User: What surface does the binder cover on this osmotin thaumatin-like protein from Cantharellales?
Target: MFSLQKLAVSALLFVGSASAAHTFNLVNRCGSGVPLLVHNWGRTPYTGAQPGTVGAGQTRTLTMPDGWNGRICHNVGGCGNSCYGSCSMTEFNLDTGDFYTPQAYDISNIQGYTIAQSISVANDGGCQSVTCRAANCPCSQAYPIGDLSGCGNDSPVRACGAGAKAFTITCC
Starting binder: MMDRTFAIFKKLYPDLSDDEVEELVEIFFEETGGDDSITLKSLKKDGEKFIEFIKKFYERYKQ

Predicted starting complex, target first:
């Protein structure tokens, strides 16, 4: 009786779960909590719990689905309820079929800068890391604040090969 | 990626709500094959041409 209920619950909850997904470790090295918000574009959406405020020195782990197109923003100041406004964000297009290179990711400060951050990929050395600690970082590291030209050719975007990735997104 | 196009729409059409801009950006990418499509990659290399392409899309969408 007890074991059958666990099996049935696991089977029913398996659809759309983390089985083919990317691991996101949201690491806060800042001295205070950082509120983070996940926003989906119209591909396979993240439907798990929002990360909320990641406490100083804490890590929050999310599982993003295979085919996720979305962003994670600093839910502070003028950023709004859906990453629409003036804040820093990280952007991801992961195995969606939209790009010639299966994984694409970047840091964007186009609409505003809030907190220093980085993106790295722990399980794939072919995926370059980026770090930006200012609103106007070089195009090799981020989209700088106010630059609608996309550095001329979207050069801030990093790309790498297909398959499940273990992203580390670090604040401060 | 998506934030650049989103920000361009917001600047061009400041009277639109953010939800309306999000919808437009999604339709725009659906019609063009996505943010990194062959179509958009060529246009994005010339910011003035990219902006004019977005404007023509919006004029057509409003019909």
């Amino acid at each position: 009786m007890f074991s059958l209920q666990k099996l049935a619950v696991s089977a029913l909850l398996f659809v759309g779960s983390a089985s083919a997904a990317h691991t996101f470790n949201l690491v806060n090295r800042c001295g205070s909590g950082v509120p983070l918000l996940v926003h989906n574009w119209g591909r396979t959406p993240y439907t798990g719990a929002q990360p909320g405020t990641v406490g100083a020195g804490q890590t929050r782990t999310l599982t993003m689905p295979d085919g996720w197109n979305g962003r994670i923003c600093h839910n502070v100041g003028g950023c709004g309820n859906s990453c629409y406004g003036s804040c820093s964000m990280t952007e991801f297009n992961l195995d969606t079929g939209d790009f010639y290179t299966p994984q694409a990711y970047d840091i964007s400060n186009i609409q505003g800068y809030t907190i220093a951050q980085s993106i790295s990929v722990a399980n794939d050395g072919g995926c370059q890391s980026v770090t930006c600690r200012a609103a106007n970082c070089p195009c090799s590291q981020a989209y700088p604040i106010g630059d609608l030209s996309g550095c001329g050719n979207d050069s801030p975007v990093r790309a790498c090969g297909a398959g499940a990735k273990a992203f580390t997104i670090t604040c401060c | 990626m998506m934030d650049r196009t989103f920000a361009i729409f917001k600047k061009l059409y400041p009277d639109l709500s953010d939800d309306e801009v999000e919808e437009l950006v999604e339709i725009f990418f659906e019609e063009t094959g996505g943010d990194d499509s062959i179509t958009l990659k060529s246009l994005k290399k010339d910011g003035e041409k990219f902006i004019e392409f977005i404007k023509k899309f919006y004029e057509r969408y409003k019909q």

Reply: This helical minibinder lies across target strands bearing Glu91 and Asp106, and loops bearing Trp41, Tyr84, Phe99, Tyr100 and Leu148. All structures and binding effects here are predicted, not measured.

User: Take the binder mutations Arg4→Asn, Asp35→Leu and Lys41→Leu. Arg4 pairs with target Asp154 and bonds to the Leu148 and Ser149 backbone, Asp35 has no stable partner, and Lys41 rests on target Tyr100.

Reply: Predicted affinity falls sharply. No reliable binding arrangement emerges. Asparagine lacks arginine's reach and charge, a plausible cause, though the other mutations may contribute.

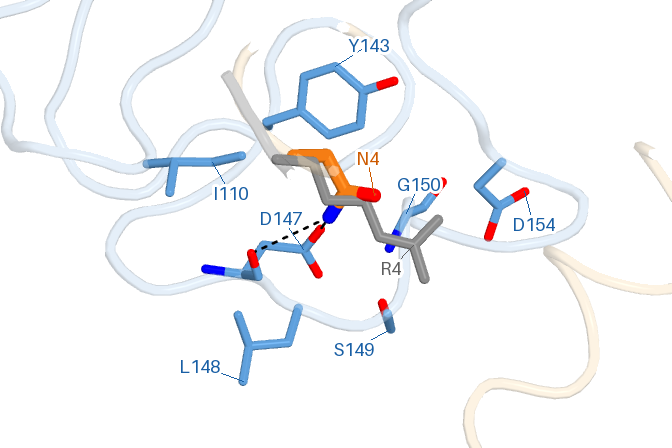
Arg4→Asn near target Leu148, Ser149 and Asp154, with the old side chain gray, the new orange and target residues blue. The close-ups each come from a single predicted structure, whose polar contacts are dashed; a bond that most other predictions lack is treated as absent in the text.

User: What about Ala7→Gln? The alanine sits against target Gln111.

Reply: The predicted effect is negative. Gln7 also reaches target Ile110, but binder Lys10 loses its hydrogen bonds to target Tyr84 and Gln111. The longer side chain may disturb its neighbors' fit.

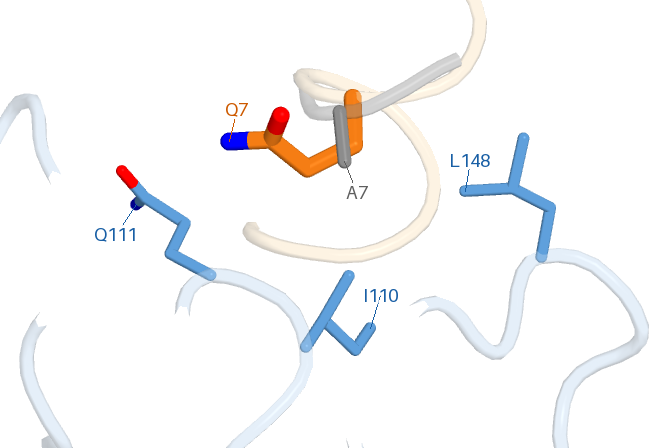
Ala7→Gln beside target Ile110, Gln111 and Leu148.

User: And Met2→Gln, Lys41→His and Gly47→Gln? Met2 lies on target Trp41 and bonds through its backbone to Glu91, Lys41 touches Tyr100, and Gly47 has no regular contact.

Reply: Predicted affinity rises, and this becomes the parent sequence. Gln2 keeps those contacts and adds hydrogen bonds to target Asn69 and the Phe92 backbone. His41 stays on Tyr100, while Gln47 bonds to the Leu148 backbone. Both amides seem to find polar partners, but no mutation can be credited alone.

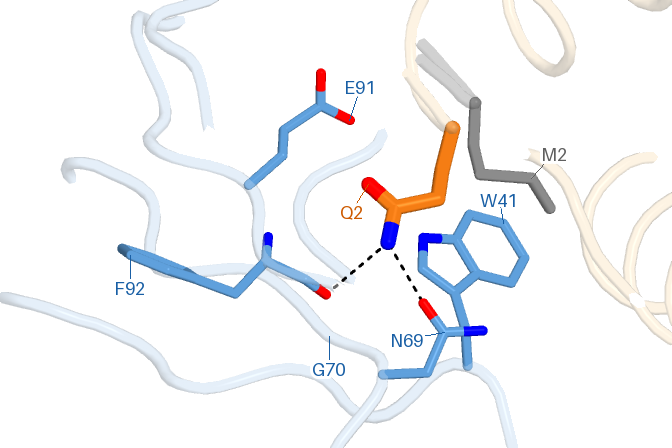
Met2→Gln among target Trp41, Asn69, Glu91 and Phe92.

User: How do Asp18→Ala, Asp19→Tyr and Asp36→Thr fare? Asp18 contacts target Tyr84, Asp19 now only grazes it, and Asp36 hydrogen-bonds to Thr101.

Reply: Together their predicted effect is negative. Ala18 and Tyr19 both touch Tyr84, while Thr36 trades the Thr101 bond for contact with Phe99. That lost bond may matter.

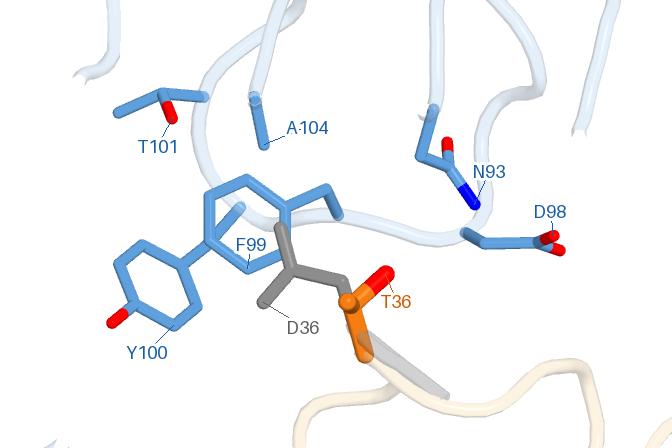
Asp36→Thr near target Phe99, Tyr100 and Thr101.

User: Consider Met1→Leu, Phe6→Met and Lys45→Val. Met1 nestles among target Phe92, Ala104, Tyr105 and Val157, its backbone bonding to Glu91, Asp106 and Tyr143. Phe6 meets Trp41, Tyr84 and Gln111, and Lys45 skims Gly152.

Reply: There is a large fall in predicted affinity. Leu1 loses the Tyr143 bond and much of the packing, Met6 leaves Gln111, and Val45 remains peripheral. Branched leucine may fit the pocket poorly, although it isn't tested alone.

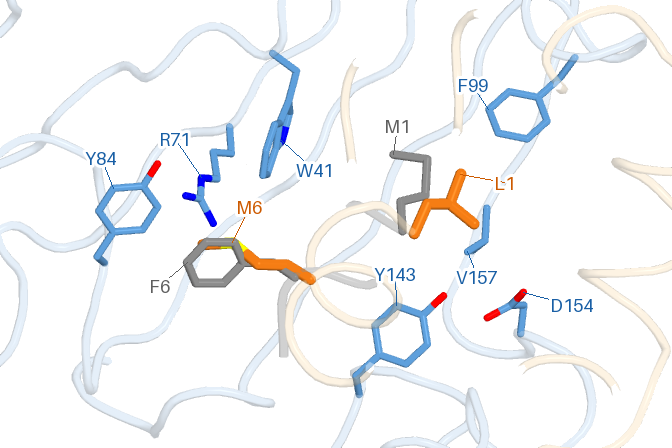
Met1→Leu and Phe6→Met with target Trp41, Tyr84, Tyr143 and Val157.

User: What does Glu23→Ala do? Glu23 has no lasting target contact.

Reply: Predicted affinity is essentially unchanged, and the parent sequence stays. Ala23 finds no partner either, so this side chain probably contributes little.

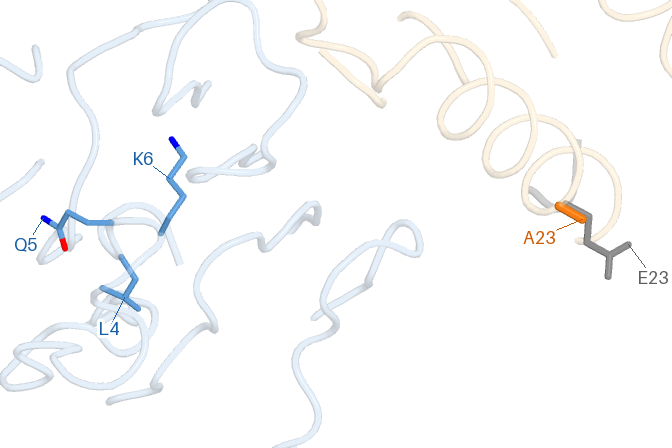
Glu23→Ala with target Leu4, Gln5 and Lys6.

User: And Met1→Tyr alone, in methionine's pocket by target Phe92 and Val157?

Reply: The predicted effect is strongly negative. Tyr1 keeps the backbone bonds but lies against target Asn93 and Phe99 instead, and the binder shifts. As with leucine, contact with Phe92 and Val157 disappears, suggesting that the pocket suits a slender, flexible chain.

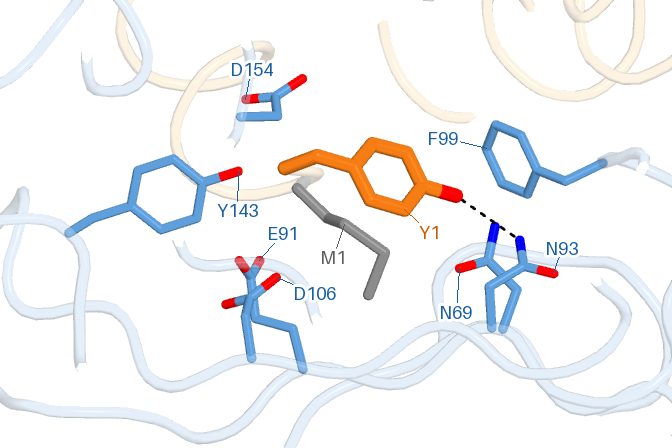
Met1→Tyr near target Glu91, Asn93, Phe99 and Asp106.

User: The next step combines Asp3→Ile, Lys11→Leu and Glu26→Asp. Asp3 pairs with target Arg71 and hydrogen-bonds to Ser108 and Gln111, Lys11 rests on Leu148, and Glu26 on Trp41.

Reply: Predicted affinity falls steeply. Ile3 cannot make those side-chain bonds, and the shorter Leu11 and Asp26 hardly reach their partners. A hydrocarbon in aspartate's polar site is a likely cost, among several.

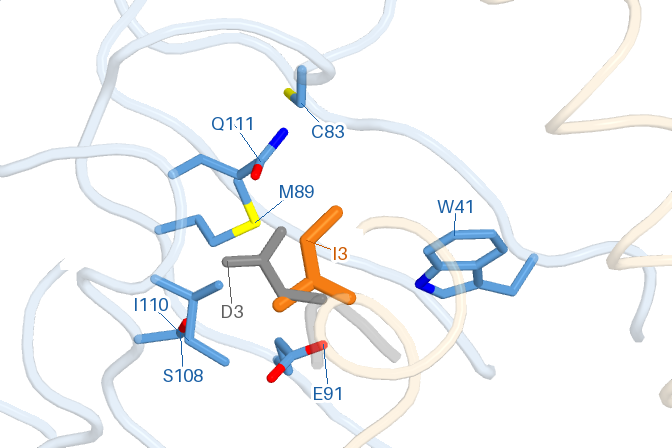
Asp3→Ile among target Met89, Glu91, Ser108 and Gln111.

User: What of Gln2→Phe, Lys11→Val and Asp36→Ile? Gln2 bonds to target Asn69 and Phe92, Lys11 touches Leu148, and Asp36 bonds to Thr101.

Reply: The predicted effect is very negative. Phe2 lies against Trp41 and Arg71 without glutamine's side-chain bonds, Val11 keeps Leu148, and Ile36 moves to Asp98. Binder Met1 also loses its bonds to target Glu91 and Asp106, so the ring may dislodge the N-terminus.

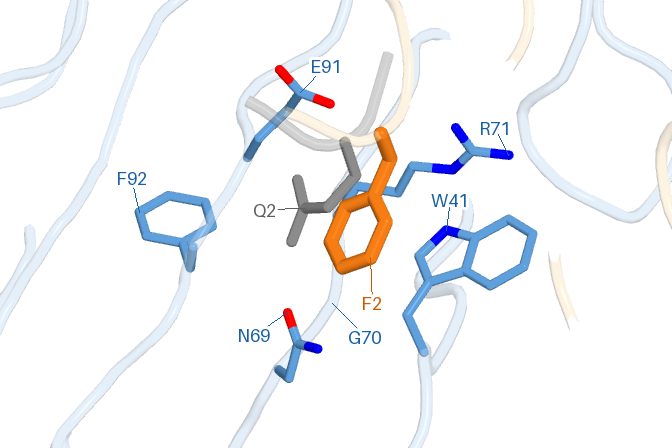
Gln2→Phe near target Trp41, Asn69, Arg71 and Glu91.

User: How about Glu23→Ile, Gly33→Tyr and Ser37→Met? Glu23 has no partner, the Gly33 backbone bonds to target Arg43, and Ser37 brushes Asp98 and Phe99.

Reply: Again predicted affinity falls a long way. Ile23 finds no partner, Tyr33 swaps the Arg43 bond for contact with Asp98, and Met37 presses on Asp98 and Phe99. The added bulk may distort this binder loop.

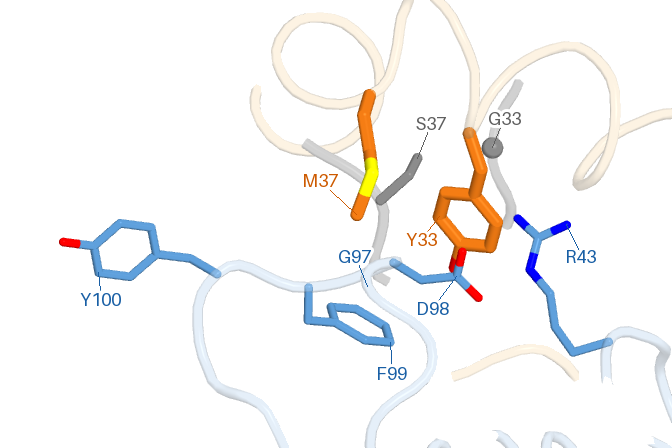
Gly33→Tyr and Ser37→Met beside target Arg43, Asp98 and Phe99.

User: And Glu22→Arg? Glu22 hydrogen-bonds to target His39 and touches Trp41.

Reply: This has a negative predicted effect. Arg22 gives up both contacts and lies on Tyr84, apparently a poor exchange.

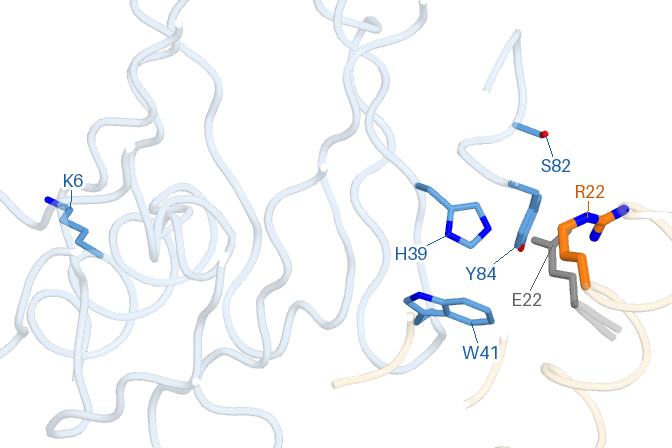
Glu22→Arg near target His39, Trp41 and Tyr84.

User: What if the same glutamate, by target His39 and Trp41, undergoes Glu22→Tyr?

Reply: The predicted effect is positive, making this the parent sequence. Tyr22 contacts target His39, Trp41 and Tyr84 and hydrogen-bonds to the Asn40 backbone. A ring with a polar tip probably suits this aromatic patch and its available backbone.

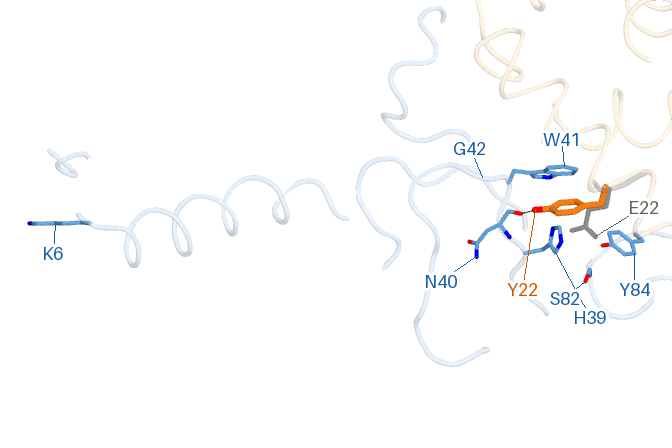
Glu22→Tyr among target His39, Asn40, Trp41 and Tyr84.

User: How does Ala7→Thr compare, where alanine meets target Gln111?

Reply: Predicted affinity falls. Thr7 contacts target Ile110 and Leu148 instead. The contacts offer no clear explanation, though threonine's branched side chain generally suits helices less well than alanine's methyl.

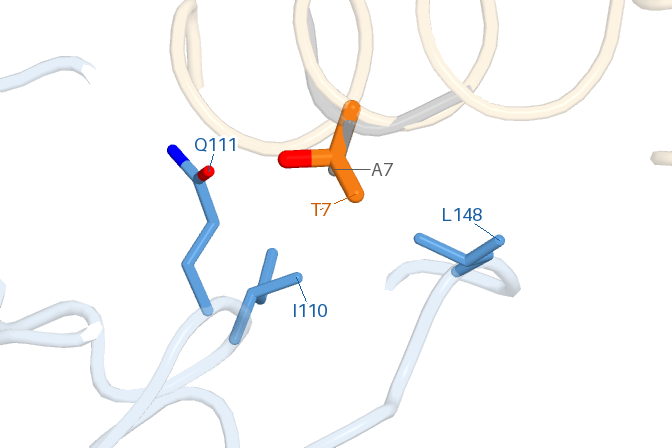
Ala7→Thr beside target Ile110, Gln111 and Leu148.

User: And Ala7→Asn, Lys10→Thr and Asp18→Phe? Ala7 touches target Gln111, Lys10 bonds to Gln111 and the Tyr84 backbone, and Asp18 lies against Tyr84.

Reply: Their combined predicted effect is negative. Asn7 bonds to the target backbone at Gly146 and Asp147, and Phe18 stays on Tyr84, but Thr10 loses contact. Lysine's reach may be missed, and every larger residue at binder position 7 has accompanied a predicted decline.

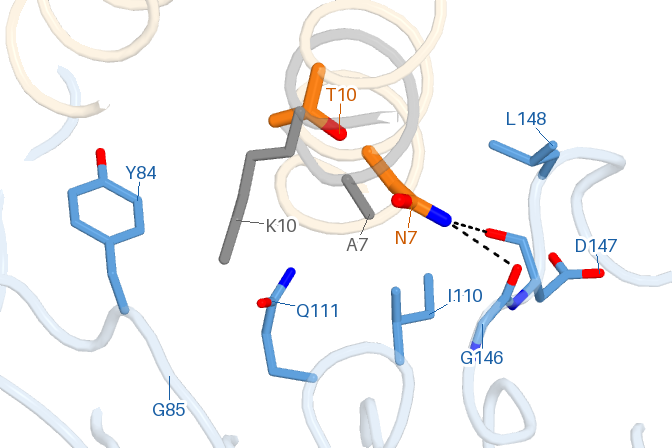
Ala7→Asn and Lys10→Thr near target Tyr84, Gln111, Gly146 and Asp147.

User: Consider Tyr22→Met, Gly33→Trp and Gln47→Thr. Tyr22 covers the target's aromatic patch and bonds to Asn40, Gly33 bonds to Arg43, and Gln47 to Leu148.

Reply: The fall in predicted affinity is large. Met22 still covers the patch, Trp33 only grazes Arg43 and Asp98, and Thr47 touches Ser149. Each loses its predecessor's hydrogen bond, so the cost may be shared.

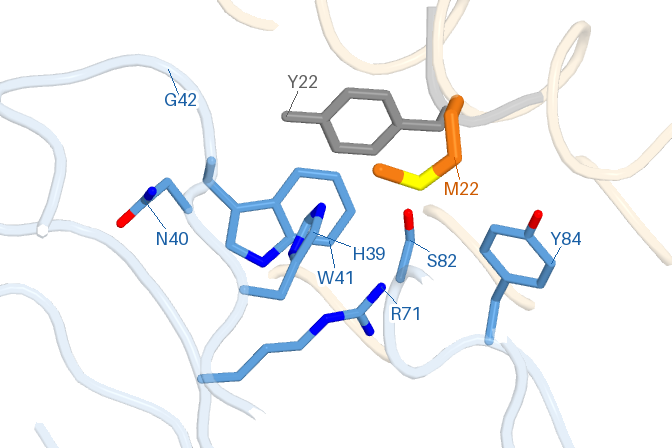
Tyr22→Met among target His39, Asn40, Trp41 and Tyr84.

User: What about Ser37→Val? Ser37 now lightly touches target Asp98 and Tyr100.

Reply: Predicted affinity falls sharply. Val37 settles against Tyr100, but binder Asp36 loses its bond to target Thr101, and binder Ile38 leaves target Phe99. Together with the methionine step, this suggests that the loop needs a small polar residue here.

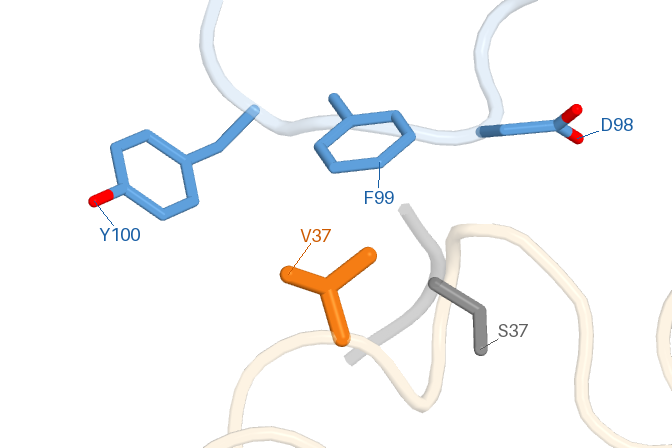
Ser37→Val beside target Asp98, Phe99 and Tyr100.

User: Which design comes out best overall?

Reply: The one carrying Met2→Gln, Glu22→Tyr, Lys41→His and Gly47→Gln. Its predicted affinity exceeds the starting binder's, and its interface is modelled with confidence.
Final binder: MQDRTFAIFKKLYPDLSDDEVYELVEIFFEETGGDDSITLHSLKKDQEKFIEFIKKFYERYKQ

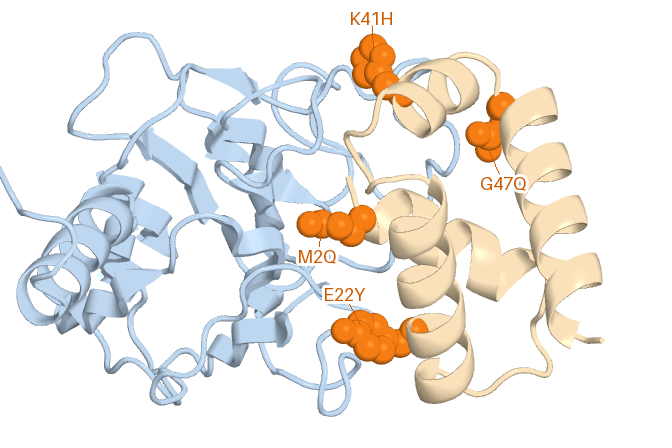
The final complex, with the target pale blue, the binder pale orange and side chains differing from the start as orange spheres.

User: So what does this target want from a binder?

Reply: The predictions favor a closely fitted N-terminus: flexible Met1 in the pocket by target Phe92 and Val157, polar Gln2 by Asn69, Asp3 bonding to Ser108 and Gln111, and long, positive Arg4 reaching Asp154. Further along, they favor small Ala7 and far-reaching Lys10 by target Gln111, and Tyr22 on the patch of His39, Trp41 and Tyr84. The binder loop does best with Gly33, hydrogen-bonding Asp36 and small Ser37, while Gln47 supplies an amide for the target's Leu148 backbone.

Support is firmest at binder positions 1, 7, 22 and 37, where mutations are tested singly; the other preferences come from combined steps. The predictions argue against a ring at position 1, larger residues at 7, arginine at 22, hydrophobic bulk at 37, and generally against trading hydrogen bonds for extra packing.